# Substitutions in a minibinder against corrinoid adenosyltransferase

The target is corrinoid adenosyltransferase from Actinomycetota.

Target sequence: MTVNLTRIYTRLGDGGETHLGDMSRVAKTHPRIEAYGTVDELTAQVGLALTIDDLPQEYADWLRRVQNDLFDVGADISAPEDPERERLRVLPEQVTWLEERCDEVNATLQPLKSFVMPGGTRAAAQLHVCRTVCRRAERRAIAAGEELNPEVVRYLNRLSDLLFILSRGANRGEEPLWEPGKYR

Starting binder sequence: MEEAREILEDYAAAMEFQVLLGSGEYEFRTQVNVMEAVLEDIFEEFDLTEEEKEELREYLRDVLRGAVEWMVEERGQPYSELIDAVKGVI

Predicted structure:
């Protein structure tokens, strides 16, 4: 399958408008633009995670793949359907890959006795930042509407699960836990 | 019984907040497991009658049922993916 990404690179905007991949002009607060911008932010946050020394190497290898997938996600969001063109679309296999990584790491984790406090090692803390941005990207994608490829939302939903699970793995089972009302 | 219920209610509110922010299936399953562990701890810490224990179990079932319904209805999550997480409780 050949994908033409040239139109994504021709985004032109000033004031409060920009172009989608079909050359239409839309407001910069359009739901698809919000979703795309949040995916861009998530991609950057994953990039920050990749610079952290205590990030396990296997997680780094997986997150490099995730970064590439997130570019696919952004391209998918920005490219409305066009019957005369094949569009790059997120596929179910990309979601399945995330599930396999979730299962792999989750199998090594111990039960929790309370909810996780975002934090611990530097890598775990950054993975939690990625998780919360990913959840926001998903909400923005849902708001962009039912015409969006449903695999985009599924990918973001499952990625937030993976980021949660990896943050636990990065803490090696010693993550901080919530103690309700501790300082009351 | 009031103190035991208050503890469970605090955890339920925290879980519901996370669900509203967009917990996925795997994170939700972890949250359910936490709720179960909390309930077990409550049963060990408080001298509750079997009737009181069943009231807390039913409260937890109602909370989890509501969360699953919301995730299906508002986020389009497949019910089949969520049911396994709550199967032993609901």
């Amino acid at each position: 399958m050949t994908v033409n990404l040239t139109r994504i690179y021709t985004r032109l905007g000033d004031g409060g408008e920009t172009h989608l991949g079909d050359m239409s002009r839309v407001a910069k607060t359009h739901p698809r633009i919000e979703a795309y911008g949040t995916v861009d932010e998530l991609t950057a946050q994953v990039g920050l995670a990749l610079t952290i020394d205590d990030l396990p190497q296997e997680y780094a290898d997986w997150l490099r793949r995730v970064q590439n997938d997130l570019f696919d996600v952004g391209a998918d969001i920005s490219a409305p359907e066009d019957p005369e063109r094949e569009r790059l679309r997120v596929l179910p296999e990309q979601v399945t890959w995330l599930e396999e990584r979730c299962d792999e790491v989750n199998a090594t984790l111990q039960p929790l006795k309370s909810f996780v406090m975002p934090g611990g090692t530097r890598a775990a803390a950054q993975l939690h930042v990625c998780r919360t941005v990913c959840r926001r990207a998903e909400r923005r994608a849902i708001a962009a509407g039912e015409e969006l490829n449903p695999e985009v939302v599924r990918y973001l939903n499952r990625l937030s699960d993976l980021l949660f699970i990896l943050s636990r793995g990065a803490n090696r089972g010693e993550e901080p836990l919530w103690e309700p009302g501790k300082y009351r | 019984m009031e103190e035991a219920r208050e503890i469970l209610e605090d955890y339920a509110a925290a879980m519901e907040f996370q669900v509203l922010l967009g917990s996925g299936e795997y994170e939700f399953r972890t949250q359910v497991n936490v709720m179960e562990a909390v309930l077990e701890d409550i049963f060990e810490e408080f001298d509750l009658t079997e009737e009181e224990k069943e009231e807390l179990r039913e409260y937890l079932r109602d909370v989890l049922r509501g969360a699953v319904e919301w995730m299906v209805e508002e986020r389009g999550q497949p019910y089949s993916e969520l049911i396994d997480a709550v199967k032993g409780v609901i």

All structures and outcomes here are computed predictions, with no experimental confirmation.

## Trial 1: T30V and R75M

It would seem that T30V with R75M leaves predicted affinity about where it was. In binder helix 2, Val30 rests on target Phe164 as the similarly sized threonine does. In helix 3, binder Arg75 has a salt bridge to target Glu138 and a hydrogen bond to target Asn157; methionine trades both for nonpolar contact with target Ile142. Binder Glu81 also gains a salt bridge to target Arg154, so losses and gains may cancel. The starting design remains the best design so far.

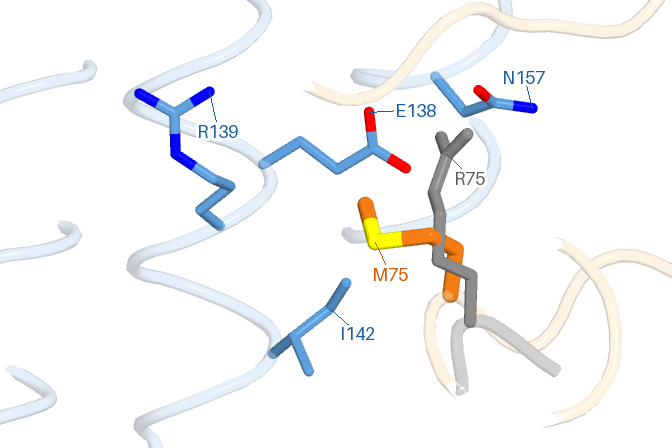
R75M near target Glu138, Arg139, Ile142 and Asn157, with the old side chain gray, the new one orange and target residues blue. Throughout, dashed lines are the polar contacts of just the one model drawn; the description keeps to bonds found in a majority of the models.

## Trial 2: D10N and Q31L

The D10N, Q31L variant is predicted to bind the target worse. Binder position 10, in helix 1, only grazes target Trp178 with either residue. Binder position 31, in helix 2, lies against target Phe115 before and after. Leucine might seem a natural partner for that aromatic ring, and the unchanged contacts do not explain the loss. Neither substitution is kept.

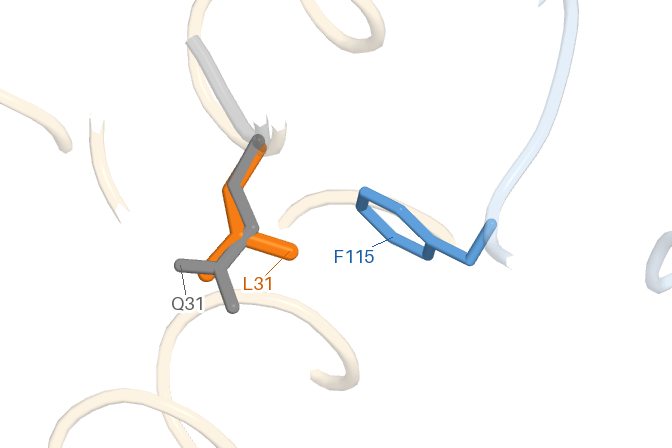
Q31L beside target Phe115.

## Trial 3: S23M and R75Y

For S23M with R75Y, the call on predicted binding is favorable. Binder Tyr75 gives up the arginine's bonds to target Glu138 and Asn157 and lies against target Arg139 and Ile142. A broad ring may cover this patch better than the methionine of trial 1, although S23M could share the credit. Binder Met23, in a loop, only brushes target Arg135 and Asn157, as serine does. Nearby, the backbone of binder Gly22 gains a hydrogen bond to target Arg135, while binder Glu27 loses its salt bridge to target Arg131. Both substitutions are carried forward.

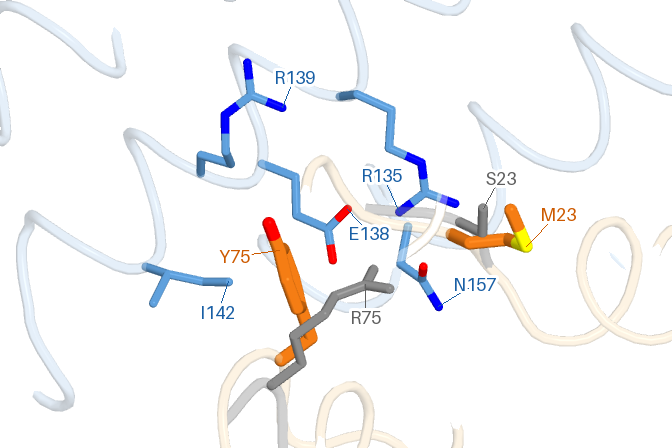
R75Y and S23M with target Arg135, Glu138, Arg139, Ile142 and Asn157.

## Trial 4: M23Y and V34L

The verdict on M23Y with V34L is a predicted loss. Binder Val34, in helix 2, sits against Leu112, Ser114 and Phe115 of a target loop. Leucine meets target Lys113 in place of Leu112, and binder Tyr11 loses its hydrogen bond to target Ser114, suggesting that the longer side chain disturbs the loop's fit. Binder Thr30 now reaches target Leu112 and the backbone of binder Tyr23 bonds to target Arg135, apparently without compensating. Both substitutions are dropped.

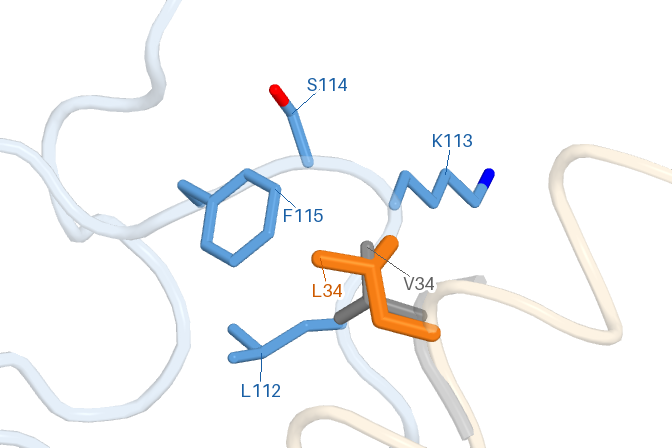
V34L against target Leu112, Lys113, Ser114 and Phe115.

## Trial 5: Y11L and V38E

Y11L with V38E appears to leave predicted affinity far lower. Binder Tyr11, in helix 1, hydrogen-bonds to target Ser114 and nestles among target Ser114, Phe115, Trp178 and Pro180. Leucine, lacking the ring and hydroxyl, retains only Phe115 and Trp178. Binder position 38, in helix 2, stays marginal, with valine skimming target Lys113 and glutamate skimming Ser114 as well. The missing tyrosine is the likelier cause, though it is not tested alone. The pair is discarded.

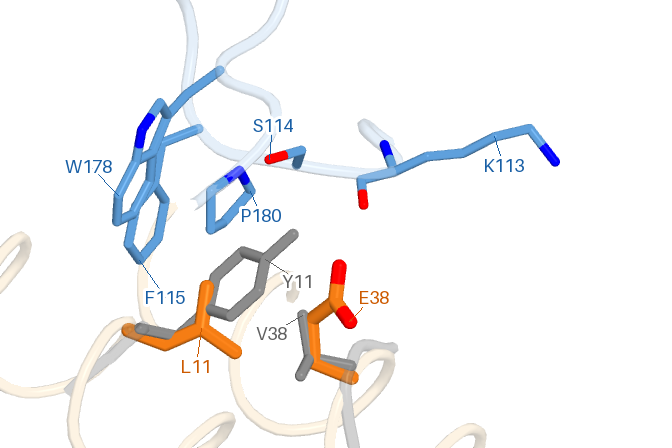
Y11L and V38E with target Lys113, Ser114, Phe115, Trp178 and Pro180.

## Trial 6: E27R and D41R

The E27R, D41R variant is expected to bind about equally well. Binder position 27, in helix 2, keeps its backbone hydrogen bond to target Asp161 and its contact with target Phe164. Glutamate there lies near the negative Asp161, but arginine lies near the positive target Arg131, so one repulsion may simply replace another. Farther along the helix, binder Arg41 turns a faint contact with target Lys113 into a hydrogen bond to its backbone, with no evident net benefit. Neither is adopted.

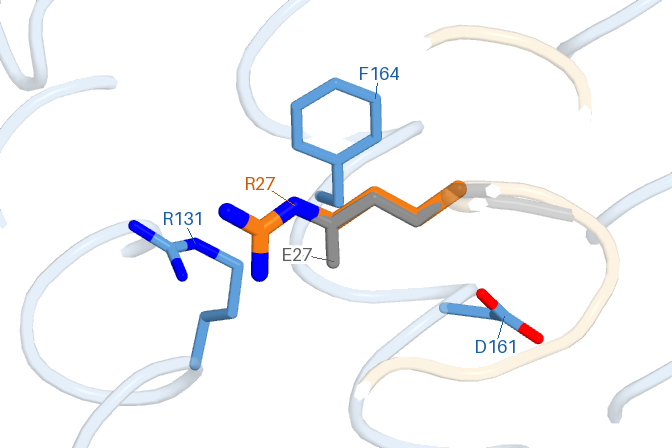
E27R among target Arg131, Asp161 and Phe164.

## Trial 7: E27D and V34A

Evaluated together, E27D and V34A are strongly unfavorable for modelled binding. Binder Ala34 still touches target Phe115 but loses Leu112 and Ser114, plausibly leaving that target loop poorly supported, even though binder Thr30 picks up Leu112. Binder Asp27 keeps the contacts with target Asp161 and Phe164 and forms a salt bridge to target Arg135, which loses its bond to binder Gly22. Either substitution could contribute, and neither is kept.

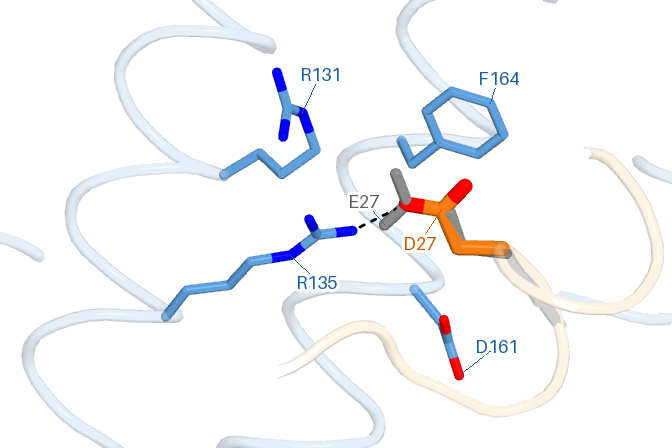
E27D with target Arg131, Arg135, Asp161 and Phe164.

## Trial 8: E25P, E27Q and Q31E

For E25P, E27Q and Q31E, the verdict is a predicted gain. Binder Pro25 rests against target Arg158, replacing the glutamate's salt bridge to that residue and its backbone bond to target Asp161. Proline often suits a helix's first turn and may steady helix 2. Binder Gln27 holds on to target Asp161 and Phe164 without putting a like charge beside the aspartate, while binder Glu31 stays on target Phe115.

Elsewhere, the backbone of binder Leu21 bonds to target Arg135, binder Tyr26 settles against target Glu99, and binder Glu81 pairs with target Arg154. The credit cannot be divided, and all three substitutions join the best design so far.

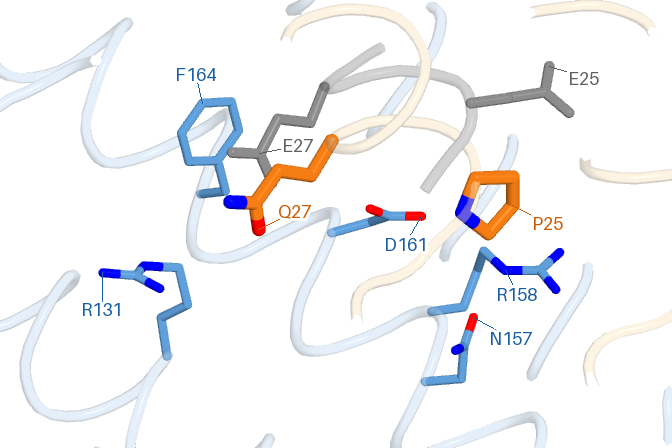
E27Q and E25P with target Arg131, Arg158, Asp161 and Phe164.

## Trial 9: V34I and A37D

V34I with A37D seems to leave predicted affinity essentially unchanged. Binder Ile34 meets the same target residues as valine: Leu112, Ser114 and Phe115. Both side chains branch at the beta carbon, which may preserve a fit that leucine and alanine do not. Binder Asp37, a turn along the helix, only skirts target Pro111 and Leu112, much as alanine skirts Leu112. The best design so far stands.

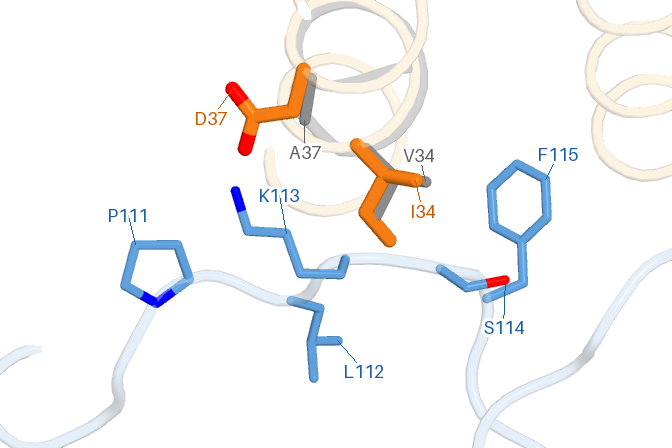
V34I and A37D along target Pro111 to Phe115.

## Trial 10: Q18N, Y26K and E74R

The Q18N, Y26K, E74R variant binds worse, according to the prediction. Binder Tyr26, in helix 2, lies among target Glu99, Cys102, Asp103, Arg158, Asp161 and Ile165, with hydrogen bonds to Asp103 and the Glu99 backbone. Lysine keeps much of that packing and forms a salt bridge to target Asp103, but loses target Arg158 and the bond to Glu99. Charge pairing may be an incomplete substitute for the ring and hydroxyl. Binder positions 18 and 74 also lose faint contacts with target Phe115 and Ile142, respectively. None is retained.

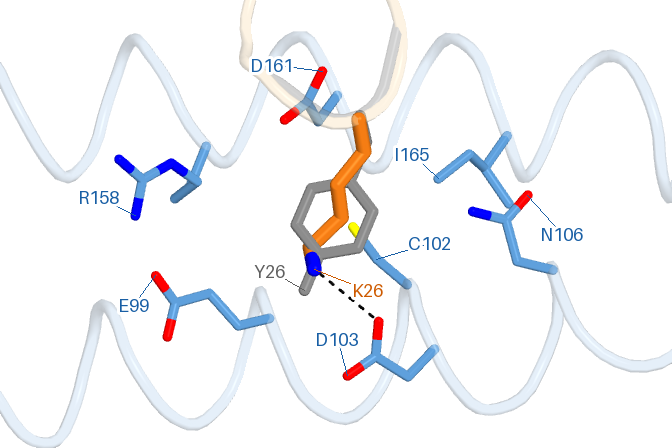
Y26K among target Glu99, Cys102, Asp103, Arg158, Asp161 and Ile165.

## Trial 11: G22L and Y26Q

The call on G22L with Y26Q is strongly unfavorable for predicted binding. Binder Gln26 finds a hydrogen bond to target Asn106, but of the tyrosine's target partners it keeps only Asp161 and Ile165, probably leaving the site underfilled. Binder Leu22 preserves the backbone bond to target Arg135 and adds contact with target Glu138, though replacing a loop glycine may carry its own cost. Target Arg135 also exchanges a bond to binder Leu21 for one to binder Gln27. Both substitutions are set aside.

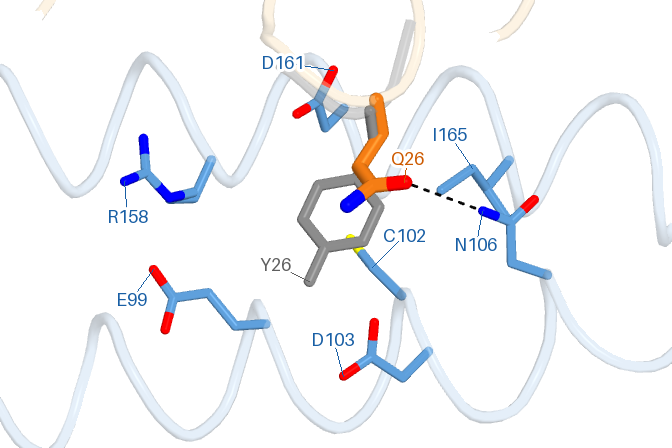
Y26Q with target Glu99, Asp103, Asn106, Asp161 and Ile165.

## Trial 12: M23T, Q27E and W70Y

M23T, Q27E and W70Y together come out as a predicted loss. Restoring binder Glu27 makes a salt bridge to target Arg135 but returns a negative charge beside target Asp161, and binder Leu21 loses its backbone bond to that arginine. Binder Thr23 is as peripheral as methionine, and binder position 70, in helix 3, has no stable target contact either way. This fits a preference for glutamine at 27, although effects within the binder cannot be excluded. None is carried forward.

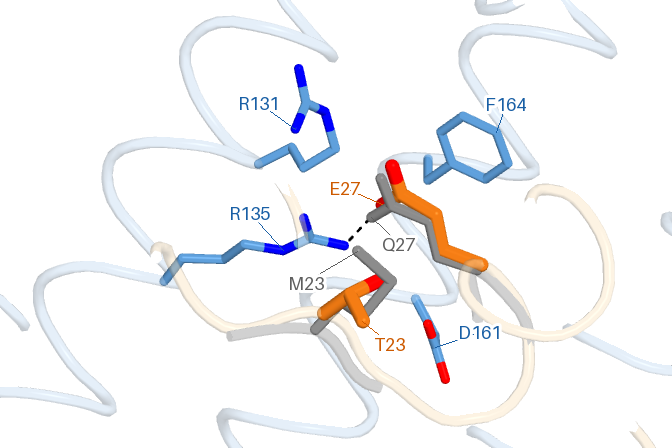
Q27E and M23T with target Arg131, Arg135, Asp161 and Phe164.

## Trial 13: L21R, Y26S and V34A

It would seem that L21R, Y26S and V34A leave computed affinity much lower. Binder Ser26 reaches only target Asp161 and Ile165, and binder Ala34 loses target Leu112. The backbones of binder residues 21 and 22 release target Arg135, while binder Pro25 and Tyr75 come away from target Arg158 and Arg139, respectively. Shrinking two interface side chains probably outweighs the new hydrogen bonds from binder Gln27 to target Arg135 and binder Thr30 to target Arg168. All three are dropped.

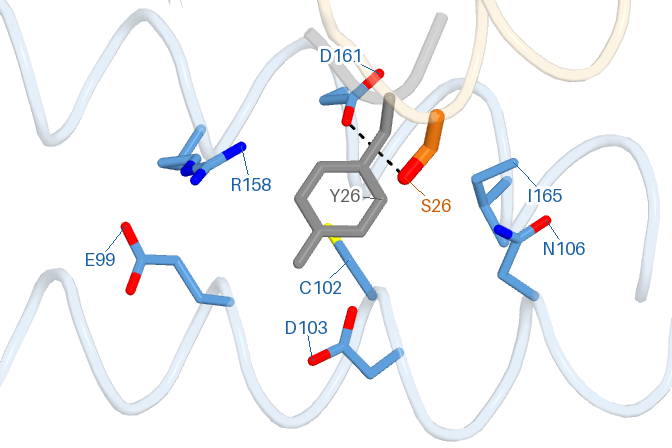
Y26S with target Glu99, Cys102, Asp103, Asp161 and Ile165.

## Trial 14: Q18F, Y26H and Q27W

The Q18F, Y26H, Q27W variant is predicted to bind far worse. It cannot be placed reliably on the target, so there are no new contacts to explain the result. The substitutions remove the well-embedded binder Tyr26 and put bulky rings where binder Gln18 grazes target Phe115 and binder Gln27 meets target Asp161 and Phe164. Any of these might matter, and none is kept.

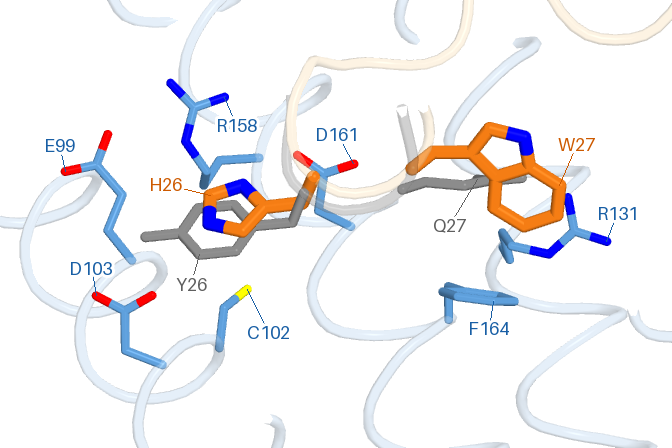
Y26H and Q27W with target Glu99, Asp103, Arg131, Asp161 and Phe164.

## Trial 15: L20F and E31D

Assessed for their predicted effect on binding, L20F and E31D are neutral. Binder position 20, in helix 1, makes no lasting target contact as leucine or phenylalanine, and binder Asp31 touches target Phe115 as glutamate does. The backbone bond from binder Leu21 to target Arg135 disappears, which suggests it is dispensable. The best design so far is unchanged.

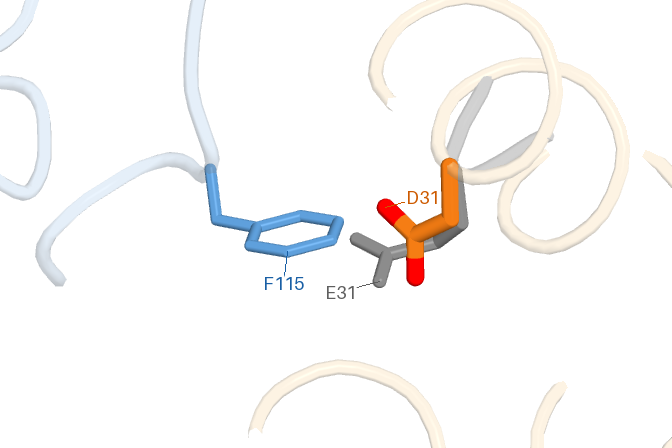
E31D beside target Phe115.

## Trial 16: M15F and L20E

The verdict on M15F with L20E is a computed gain. Binder position 15, in helix 1, lies against target Phe115 with either residue, but a rigid aromatic ring may fit there better than flexible methionine. Binder Glu20, like leucine, has no persistent target partner, though its charge could suit solvent or the arginine-rich target face. With the contact partners unchanged, both explanations are tentative. Both substitutions are carried forward.

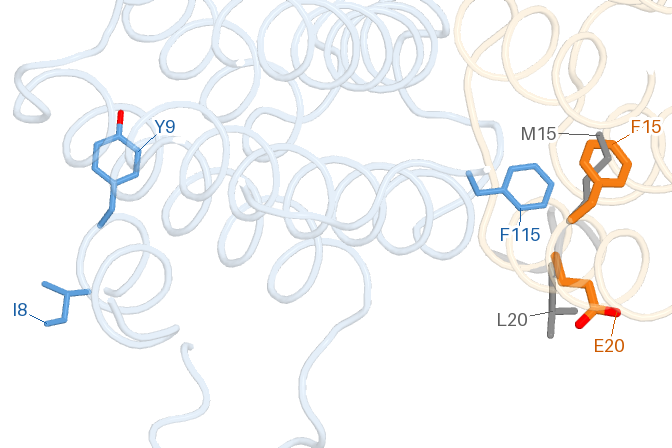
M15F and L20E with target Ile8, Tyr9 and Phe115.

## Trial 17: P25F and E31D

P25F with E31D appears to lower predicted affinity. Binder Phe25 gains a backbone bond to target Asp161 but gives up the proline's contact with target Arg158. Binder Gln77 loses its bond to target Asn157, and binder Glu81 its salt bridges to target Arg154 and Arg158, although binder Gln27 gains a bond to target Arg135. Binder Asp31 stays on target Phe115 and is tolerated in trial 15, making P25F the likelier cause. Neither is adopted.

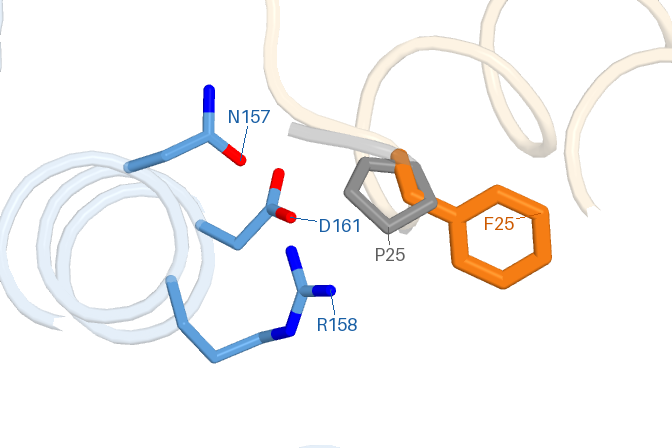
P25F near target Asn157, Arg158 and Asp161.

## Trial 18: P25Y and V38W

The P25Y, V38W variant is expected to bind less well. Binder Tyr25 likewise trades target Arg158 for a backbone bond to target Asp161, and binder Gln27 again bonds to target Arg135. Where binder Val38 hardly reaches target Lys113, tryptophan bonds to its backbone and covers target Ser114, Phe115 and Trp178. However, binder Tyr11 loses its hold on Ser114 and Phe115, so the two rings seem to compete for one surface. Either substitution may be responsible, and both are dropped.

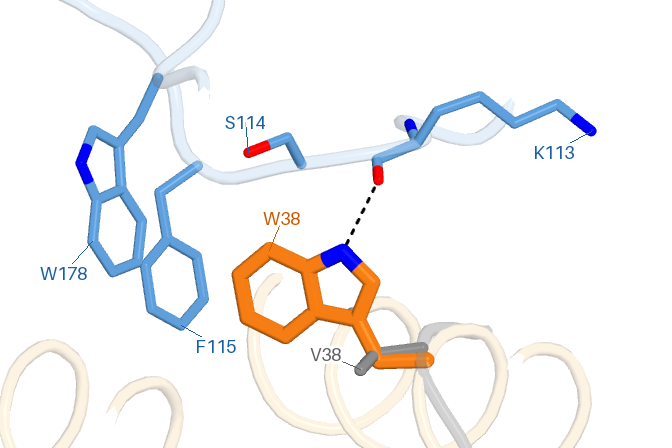
V38W with target Lys113, Ser114, Phe115 and Trp178.

## The design with M15F, L20E, S23M, E25P, E27Q, Q31E and R75Y

The best design overall comes from trial 16. Its interface is modelled with confidence, and it is predicted to bind far better than the starting design.

Final binder sequence: MEEAREILEDYAAAFEFQVELGMGPYQFRTEVNVMEAVLEDIFEEFDLTEEEKEELREYLRDVLRGAVEWMVEEYGQPYSELIDAVKGVI

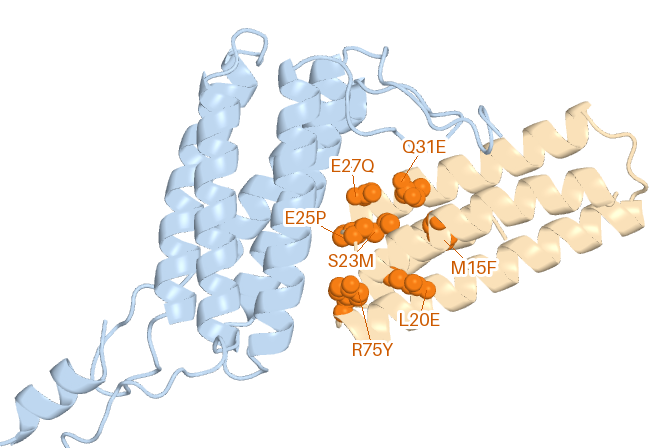
The whole final complex, with the target pale blue, the binder pale orange and side chains that differ from the start as orange spheres.

## What this target wants from a binder

The predictions favor two tyrosine anchors, although every trial combines substitutions, so preferences at single positions are inferences. Binder Tyr26 fills the site around target Cys102 and Ile165 while bonding to target Glu99 and Asp103. Binder Tyr11 spans target Ser114, Phe115, Trp178 and Pro180. Around target Phe115, the favored binder has phenylalanine at 15, valine or isoleucine at 34, and glutamate or aspartate at 31, supported by its Ala14 and Met35.

Against the target's charged helices, the predictions favor binder Pro25 on target Arg158, neutral binder Gln27 beside target Asp161, and binder Tyr75 over target Arg139 and Ile142. Threonine or valine at binder position 30 covers target Phe164, and binder Gln77 and Glu81 supply polar links to target Asn157, Arg154 and Arg158. Binder Glu20 and Met23 accompany gains but have no clear interface role.

The changes to avoid, on these predictions, are replacing either anchor, alanine or leucine at binder position 34, aromatic rings at 25, and bulk at 38 that crowds binder Tyr11. A new salt bridge or hydrogen bond does not appear to repay the loss of well-fitted packing.